How does a small protein grip the face of a β-sheet? Such a site mixes nonpolar side chains, charged groups and backbone hydrogen-bonding groups, and a binder must make up for the water it displaces from the polar ones. Here the sheet belongs to small ribosomal subunit protein bS6, and the binder is a 70-residue minibinder.

Target sequence: MRKYEVMYIIRPDVEQEAVQAAVEKFQGIISNGGEITKHDVQGKKRLAYEIKKFRDGVYVLVNFTAEPAVVTELERIMKISDEVIRYLITNDVA

Starting binder sequence: GEKYERVRISDVSDEILKDILKDFPGEPKLYKEKNGNYIALFYFNDVPRFRRYVREGDTYILYRIRNPFQ

Predicted starting complex, target first:
Amino acid sequence: MRKYEVMYIIRPDVEQEAVQAAVEKFQGIISNGGEITKHDVQGKKRLAYEIKKFRDGVYVLVNFTAEPAVVTELERIMKISDEVIRYLITNDVA
Amino acid sequence: GEKYERVRISDVSDEILKDILKDFPGEPKLYKEKNGNYIALFYFNDVPRFRRYVREGDTYILYRIRNPFQ
Repeated sequence: MRKYEVMYIIRPDVEQEAVQAAVEKFQGIISNGGEITKHDVQGKKRLAYEIKKFRDGVYVLVNFTAEPAVVTELERIMKISDEVIRYLITNDVA
Repeated sequence: GEKYERVRISDVSDEILKDILKDFPGEPKLYKEKNGNYIALFYFNDVPRFRRYVREGDTYILYRIRNPFQ
């Protein structure tokens, strides 16, 4: 088990139910071999630059512990998720 | 002694670093450490957060760290 943090951005033009479904999907992936320790959502914010023609996004920040294989799967699924316009996984050594 | 140098993101010549710094809400404040690593400061729900960027090959490894200026 290692400590990680993921920050991901959900496109602003999807329905709230789709936002919630995406969040639950990623929580499920993390929980299958890991444990979420903190989950924070920062509502729709202006991006520093345009991503895929979007100027805004919903930022989600998740602190978790997991085996490295869980992080590999999370990244794989995020890469193919149309609702996620960007993500960043960080080692948590604080 | 100066442990950290504030740098502008526009002055960073490393294109890999520039790209991964675009992932933050708003523009982070960037500092260079004496050892060549970088520290980014950004805010999430008004809470300051710090990341250390360590170059490894053709990528950066990111670390969540506590406030390095305390």

Every structure and binding outcome described here comes from computational prediction, not from measurement. Each candidate adds mutations chosen by a script to the parent sequence, meaning the best design so far. At the outset, the binder cannot be placed reliably on the target.

## Candidate 1: F42R and Y43F

What happens when F42R and Y43F change neighbouring aromatic residues in the binder's third strand?

Result: Predicted affinity decreases, and the starting design remains the parent sequence. One mutation exchanges a nonpolar ring for a positive charge, and the other removes a hydroxyl. Neither design has a dependable binding geometry, so contacts cannot explain the decline.

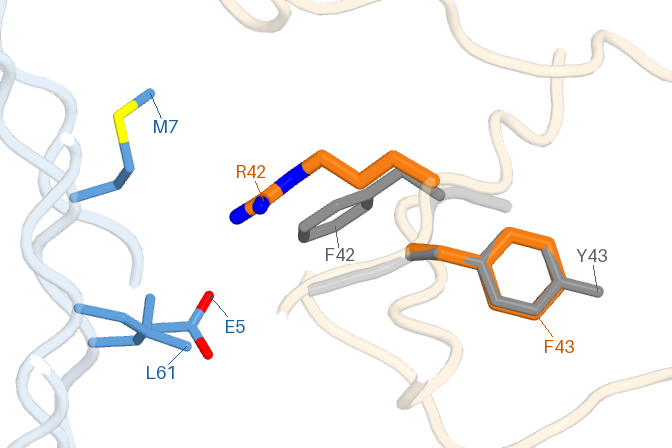
F42R and Y43F are shown with old side chains in gray, new ones in orange, and target E5, M7 and L61 in blue. Throughout, dashed lines are the polar contacts of just the one model drawn; the text counts only contacts that most of the models share.

## Candidate 2: F44T and R49K

How does the binder respond to F44T in strand 3 together with R49K in strand 4?

Result: This candidate is expected to be a weaker binder and is dropped. Threonine offers much less nonpolar surface than phenylalanine, while lysine keeps arginine's charge. With the binder's placement still uncertain, the loss cannot be traced to any interaction.

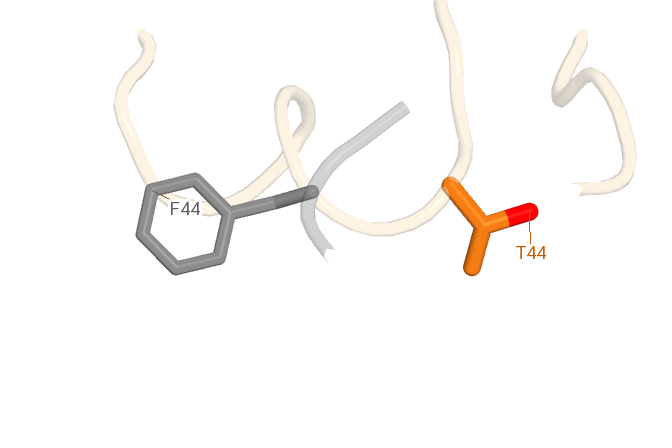
F44T is shown with the old binder laid onto the new pose and no target residue close enough to draw.

## Candidate 3: L62E

What does L62E, a change from nonpolar to acidic, do in binder strand 5?

Result: The mutation is expected to hurt, so leucine stays. A charge may be unwelcome at this position, but that is only an inference, since the complex is poorly defined both before and after.

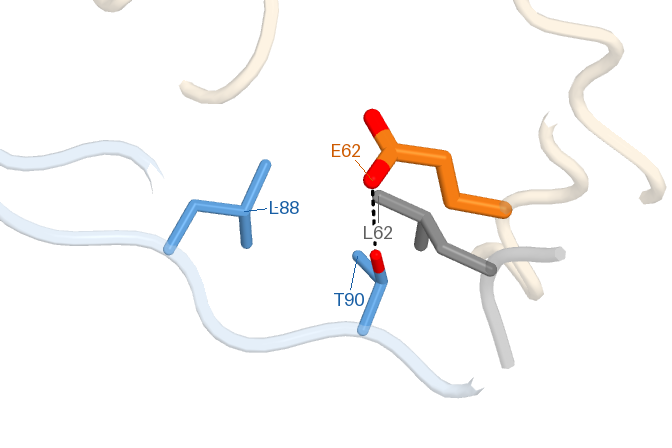
L62E is shown with target L88 and T90.

## Candidate 4: D23F

What does D23F, a change from acidic to aromatic, do in binder helix 1?

Result: Predicted binding is improved, and D23F enters the parent sequence. Where the aspartate design had no reliable placement, F23 now rests against target M7, I9, R86, Y87 and L88, and its backbone forms a hydrogen bond with target Y59. This patch is largely nonpolar. The ring probably anchors the binder by covering a surface where a carboxylate would be costly to bury.

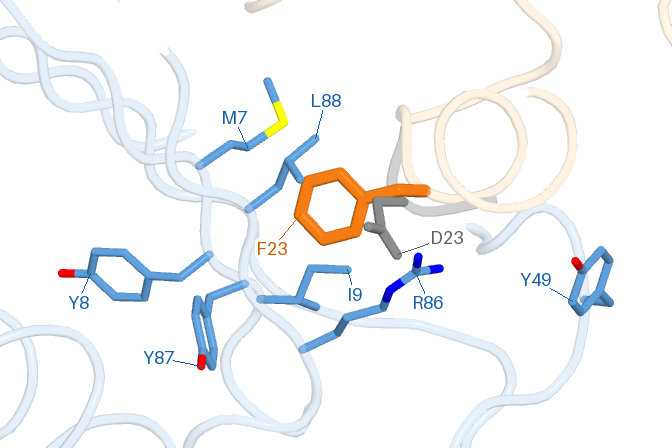
D23F is shown with target M7, Y8, I9, Y49, R86, Y87 and L88.

## Candidate 5: R8P and Y53L

What follows from combining R8P in a binder loop with Y53L in strand 4?

Result: Predicted affinity increases greatly, and both mutations are carried forward. Neither position holds a lasting contact with the target, before or after. Elsewhere, however, binder P25 comes to lie against target M7, and binder R64 gains a salt bridge to target E5 and a backbone-to-backbone hydrogen bond with V93. The effect seems indirect, perhaps through proline stiffening the loop or leucine adjusting the fold, and neither mutation can be credited alone.

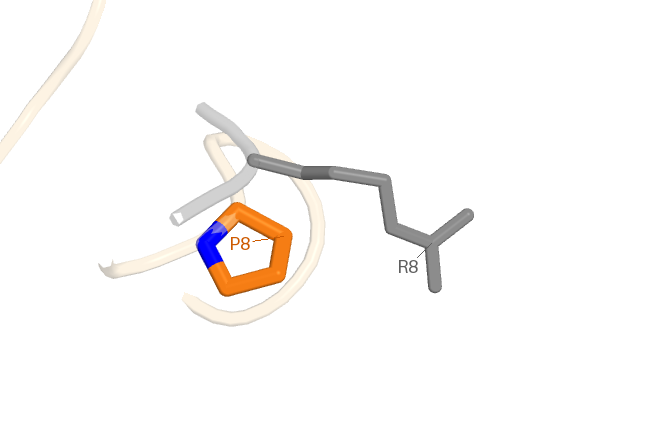
R8P is shown with no target residue near enough to draw.

## Candidate 6: F23Y and R64Y

How do two new tyrosines fare, F23Y in binder helix 1 and R64Y in strand 5?

Result: Predicted binding is sharply reduced, and the pair is discarded. In the parent sequence, F23 covers the nonpolar patch. Binder R64 forms salt bridges with target E5 and D92 and pairs its backbone with those of N91, V93 and A94. With the tyrosines, the binder no longer has a trustworthy position. Burying a hydroxyl at 23, losing the charge at 64, or both could be responsible.

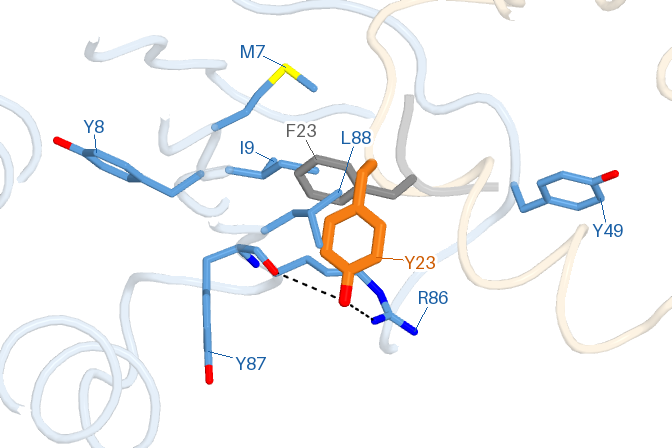
F23Y is shown with target M7, Y8, I9, Y49, R86, Y87 and L88.

## Candidate 7: I61R and L62P

What is the effect of I61R and L62P, side by side in binder strand 5?

Result: The candidate is expected to be a much weaker binder and is not kept. Position 61 only grazes target N91 with either residue. P62 still touches target L88 and T90 but loses leucine's backbone hydrogen bond with N91, consistent with proline having no amide hydrogen to donate.

Binder F23 also loses its contacts with target M7, I9 and Y59, while binder G26 gains backbone hydrogen bonds with target R46 and A48. This suggests a shift into a less favorable position.

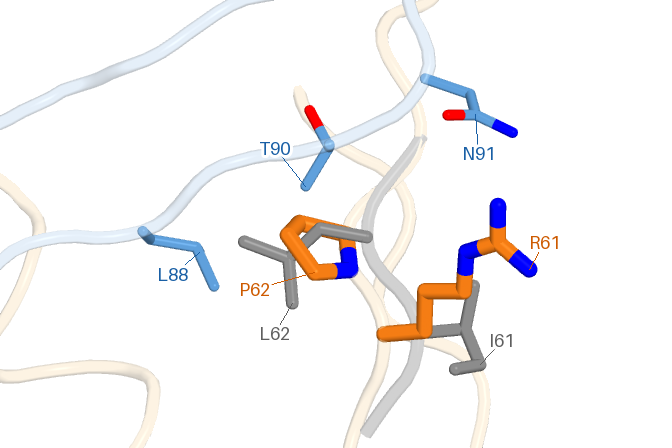
L62P and I61R are shown with target L88, T90 and N91, the old binder laid onto the new pose.

## Candidate 8: F44I and R64D

What comes of pairing F44I in binder strand 3 with R64D in strand 5?

Result: Predicted affinity decreases steeply, so the parent sequence stands. F44 had spread across target M7, D40, V41, Q42, Y59, V60 and L61, but the candidate cannot be placed with confidence. Isoleucine may cover that broad surface poorly, and aspartate at 64 may repel target E5 and D92, which arginine attracted. The two effects cannot be separated here.

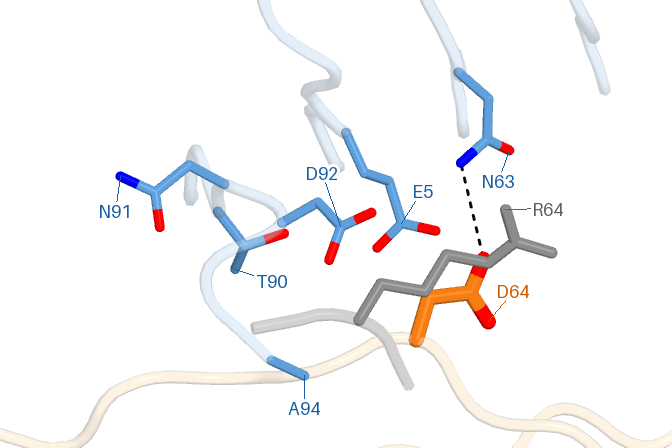
R64D is shown with target E5, N63, T90, N91, D92 and A94.

## Candidate 9: K3E

How does the charge reversal K3E, in a loop near the binder's N-terminus, affect the design?

Result: Predicted binding is essentially unchanged, and K3 is retained. Neither lysine nor glutamate makes a persistent contact with the target, which probably explains why the sign of the charge matters so little.

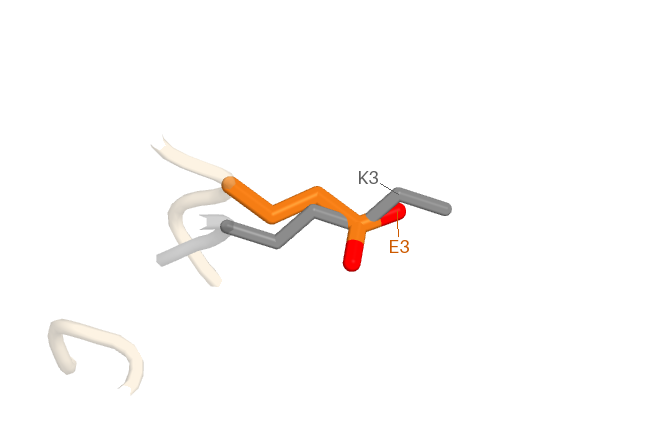
K3E is shown with no target residue close enough to draw.

## Candidate 10: R49E

How does the charge reversal R49E, in binder strand 4, affect the design?

Result: This candidate is expected to be a stronger binder and becomes the parent sequence. R49 had formed a salt bridge with target D40 but also sat near the positive target K38. E49 gives up both relationships and lies near another like charge, target E5. Relief of the repulsion from K38 may contribute, though the contacts do not clearly explain the gain.

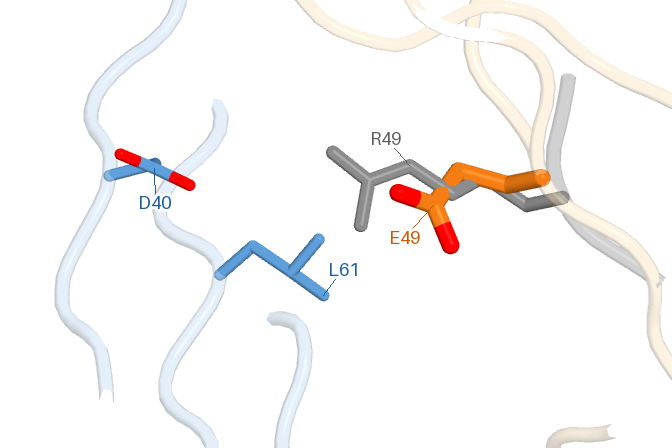
R49E is shown with target D40 and L61.

## Candidate 11: F23S

What happens when F23S puts a small polar side chain in binder helix 1?

Result: The mutation is expected to hurt badly, and phenylalanine stays. Serine only brushes target R86, Y87 and L88, and both the packing against M7 and I9 and the backbone hydrogen bond to Y59 disappear. This single mutation isolates the importance of position 23, where serine appears too small and polar to cover the patch.

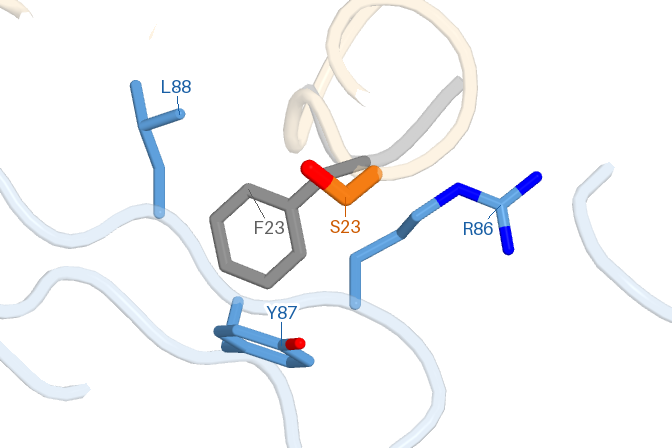
F23S is shown with target R86, Y87 and L88, the old binder laid onto the new pose.

## Candidate 12: P25M

What does P25M do in the binder loop that follows helix 1?

Result: Predicted affinity stays about level, so the parent sequence keeps proline. Both residues lie against target Y59. Methionine adds a backbone hydrogen bond to that tyrosine, and binder F23 now packs against it too. A more flexible loop might offset these additions, but the contacts alone do not account for the tie.

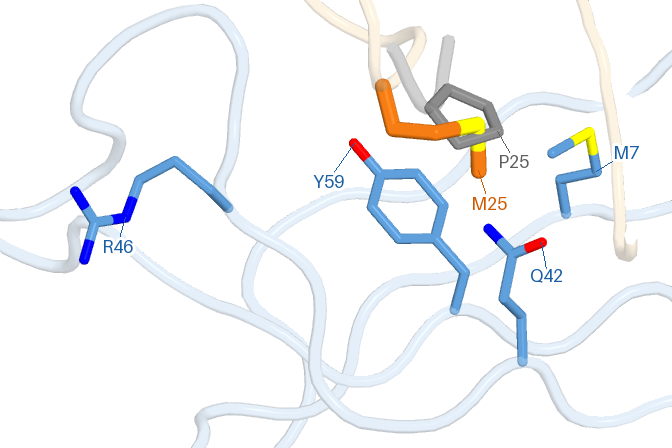
P25M is shown with target M7, Q42, R46 and Y59.

## Candidate 13: Y43F and I61F

How do two new phenylalanines fare, Y43F in binder strand 3 and I61F in strand 5?

Result: Predicted binding is reduced, and neither mutation is adopted. Position 43 skims target Q42 with or without its hydroxyl, while position 61 loses its faint contact with target N91. Such small changes explain little. Y43F also appears in candidate 1, but it has a partner in both cases, so its own effect is unknown.

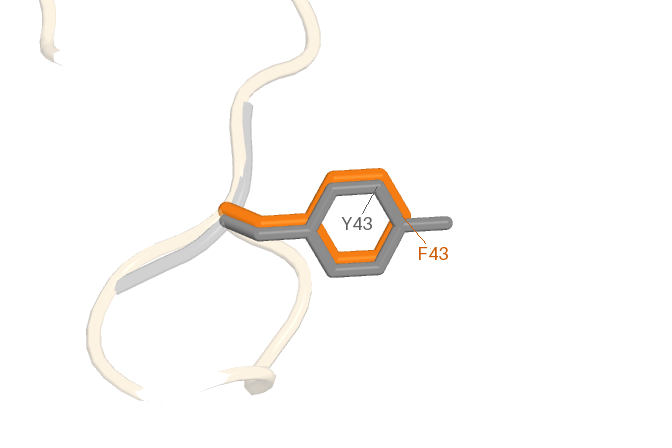
Y43F is shown with no target residue near enough to draw.

## Candidate 14: F23I and L62Q

What follows from F23I in binder helix 1 combined with L62Q in strand 5?

Result: A weaker binder is expected, and the parent sequence is kept. I23 reaches the same target residues as phenylalanine. Q62 likewise preserves the packing against target L88 and T90 and the backbone bond with N91, although binder F44 loses touch with target V41. Keeping the same neighbours need not mean fitting as well: isoleucine may fill the patch less fully, or polar glutamine may suit L88 less than leucine does.

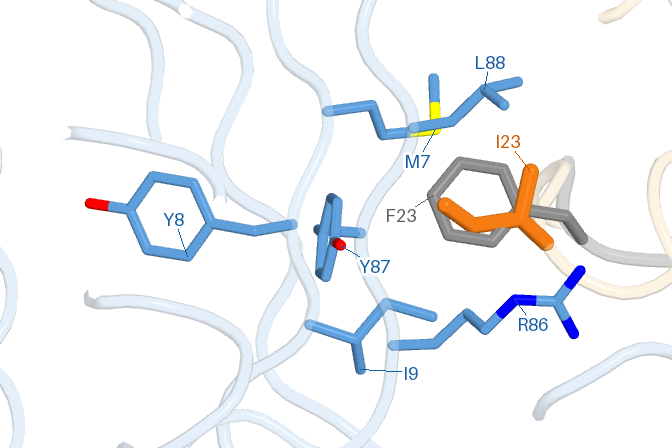
F23I is shown with target M7, Y8, I9, R86, Y87 and L88.

## Candidate 15: D19M

What is the effect of D19M, which replaces an acid in binder helix 1 with a nonpolar chain?

Result: There is a large decrease in predicted affinity, so aspartate remains. D19 holds target R86 through a salt bridge and a backbone hydrogen bond, whereas methionine finds no stable partner. Binder F23 also loses target M7 and Y87, and binder L62 loses target L88. The charge pair probably helps align the binder so that its nonpolar residues can seat properly.

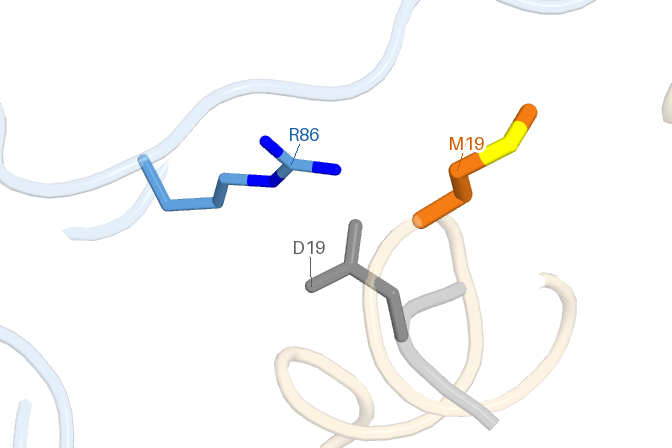
D19M is shown with target R86, the old binder laid onto the new pose.

## Candidate 16: Y63V

How does the binder respond to Y63V in strand 5?

Result: Predicted binding is greatly reduced, and the mutation is set aside. Tyrosine lies against target N91 and V93, while the shorter valine reaches only V93. Valine generally suits β-strands, so lost reach is a plausible cause. The ring may support the backbone pairing made by binder L62 and R64 on either side.

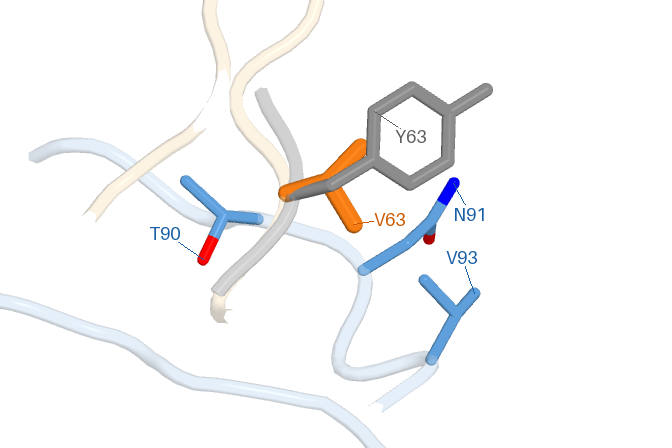
Y63V is shown with target T90, N91 and V93.

## What this target wants from a binder

The best design is candidate 10, which carries R8P, D23F, R49E and Y53L. Its interface is predicted with confidence, and it is expected to be a much stronger binder than the starting design.

Final binder sequence: GEKYERVPISDVSDEILKDILKFFPGEPKLYKEKNGNYIALFYFNDVPEFRRLVREGDTYILYRIRNPFQ

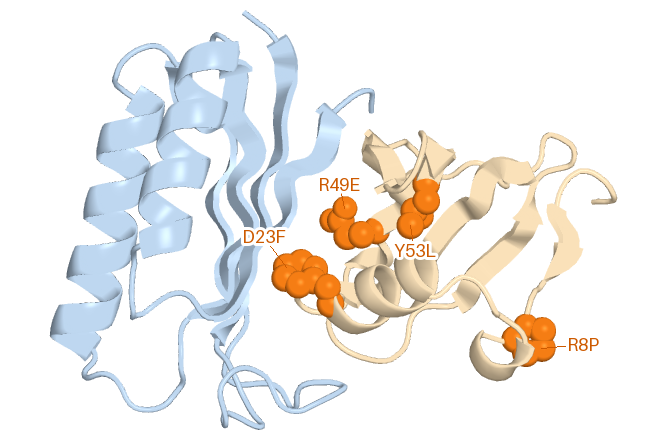
The whole final complex is shown with the target in pale blue, the binder in pale orange, and side chains that differ from the start as orange spheres.

The predictions favor nonpolar cover for the target's sheet. Phenylalanine is the best residue tried at binder position 23, over target M7, I9 and L88. Binder F24, F42 and F44 also gather around target M7, although their individual contributions are not isolated.

Around this centre, the predictions favor complementary charges and backbone pairing. An acid at binder position 19 meets target R86, binder R64 meets target E5 and D92, and binder R51 also pairs with E5. Along the target's C-terminal stretch, the preferred binder strand has a nonpolar leucine at 62, a large aromatic tyrosine at 63 and arginine at 64. Binder E49 and the P8 and L53 pair are favored too, for reasons their own contacts do not reveal.

The predictions argue against a small or polar residue at binder position 23, removing the acid at 19, an acid at 62 and shortening 63 to valine. Proline at 62, smaller residues at 44 and loss of the positive charge at 64 also look unfavorable, though that evidence comes only from paired mutations.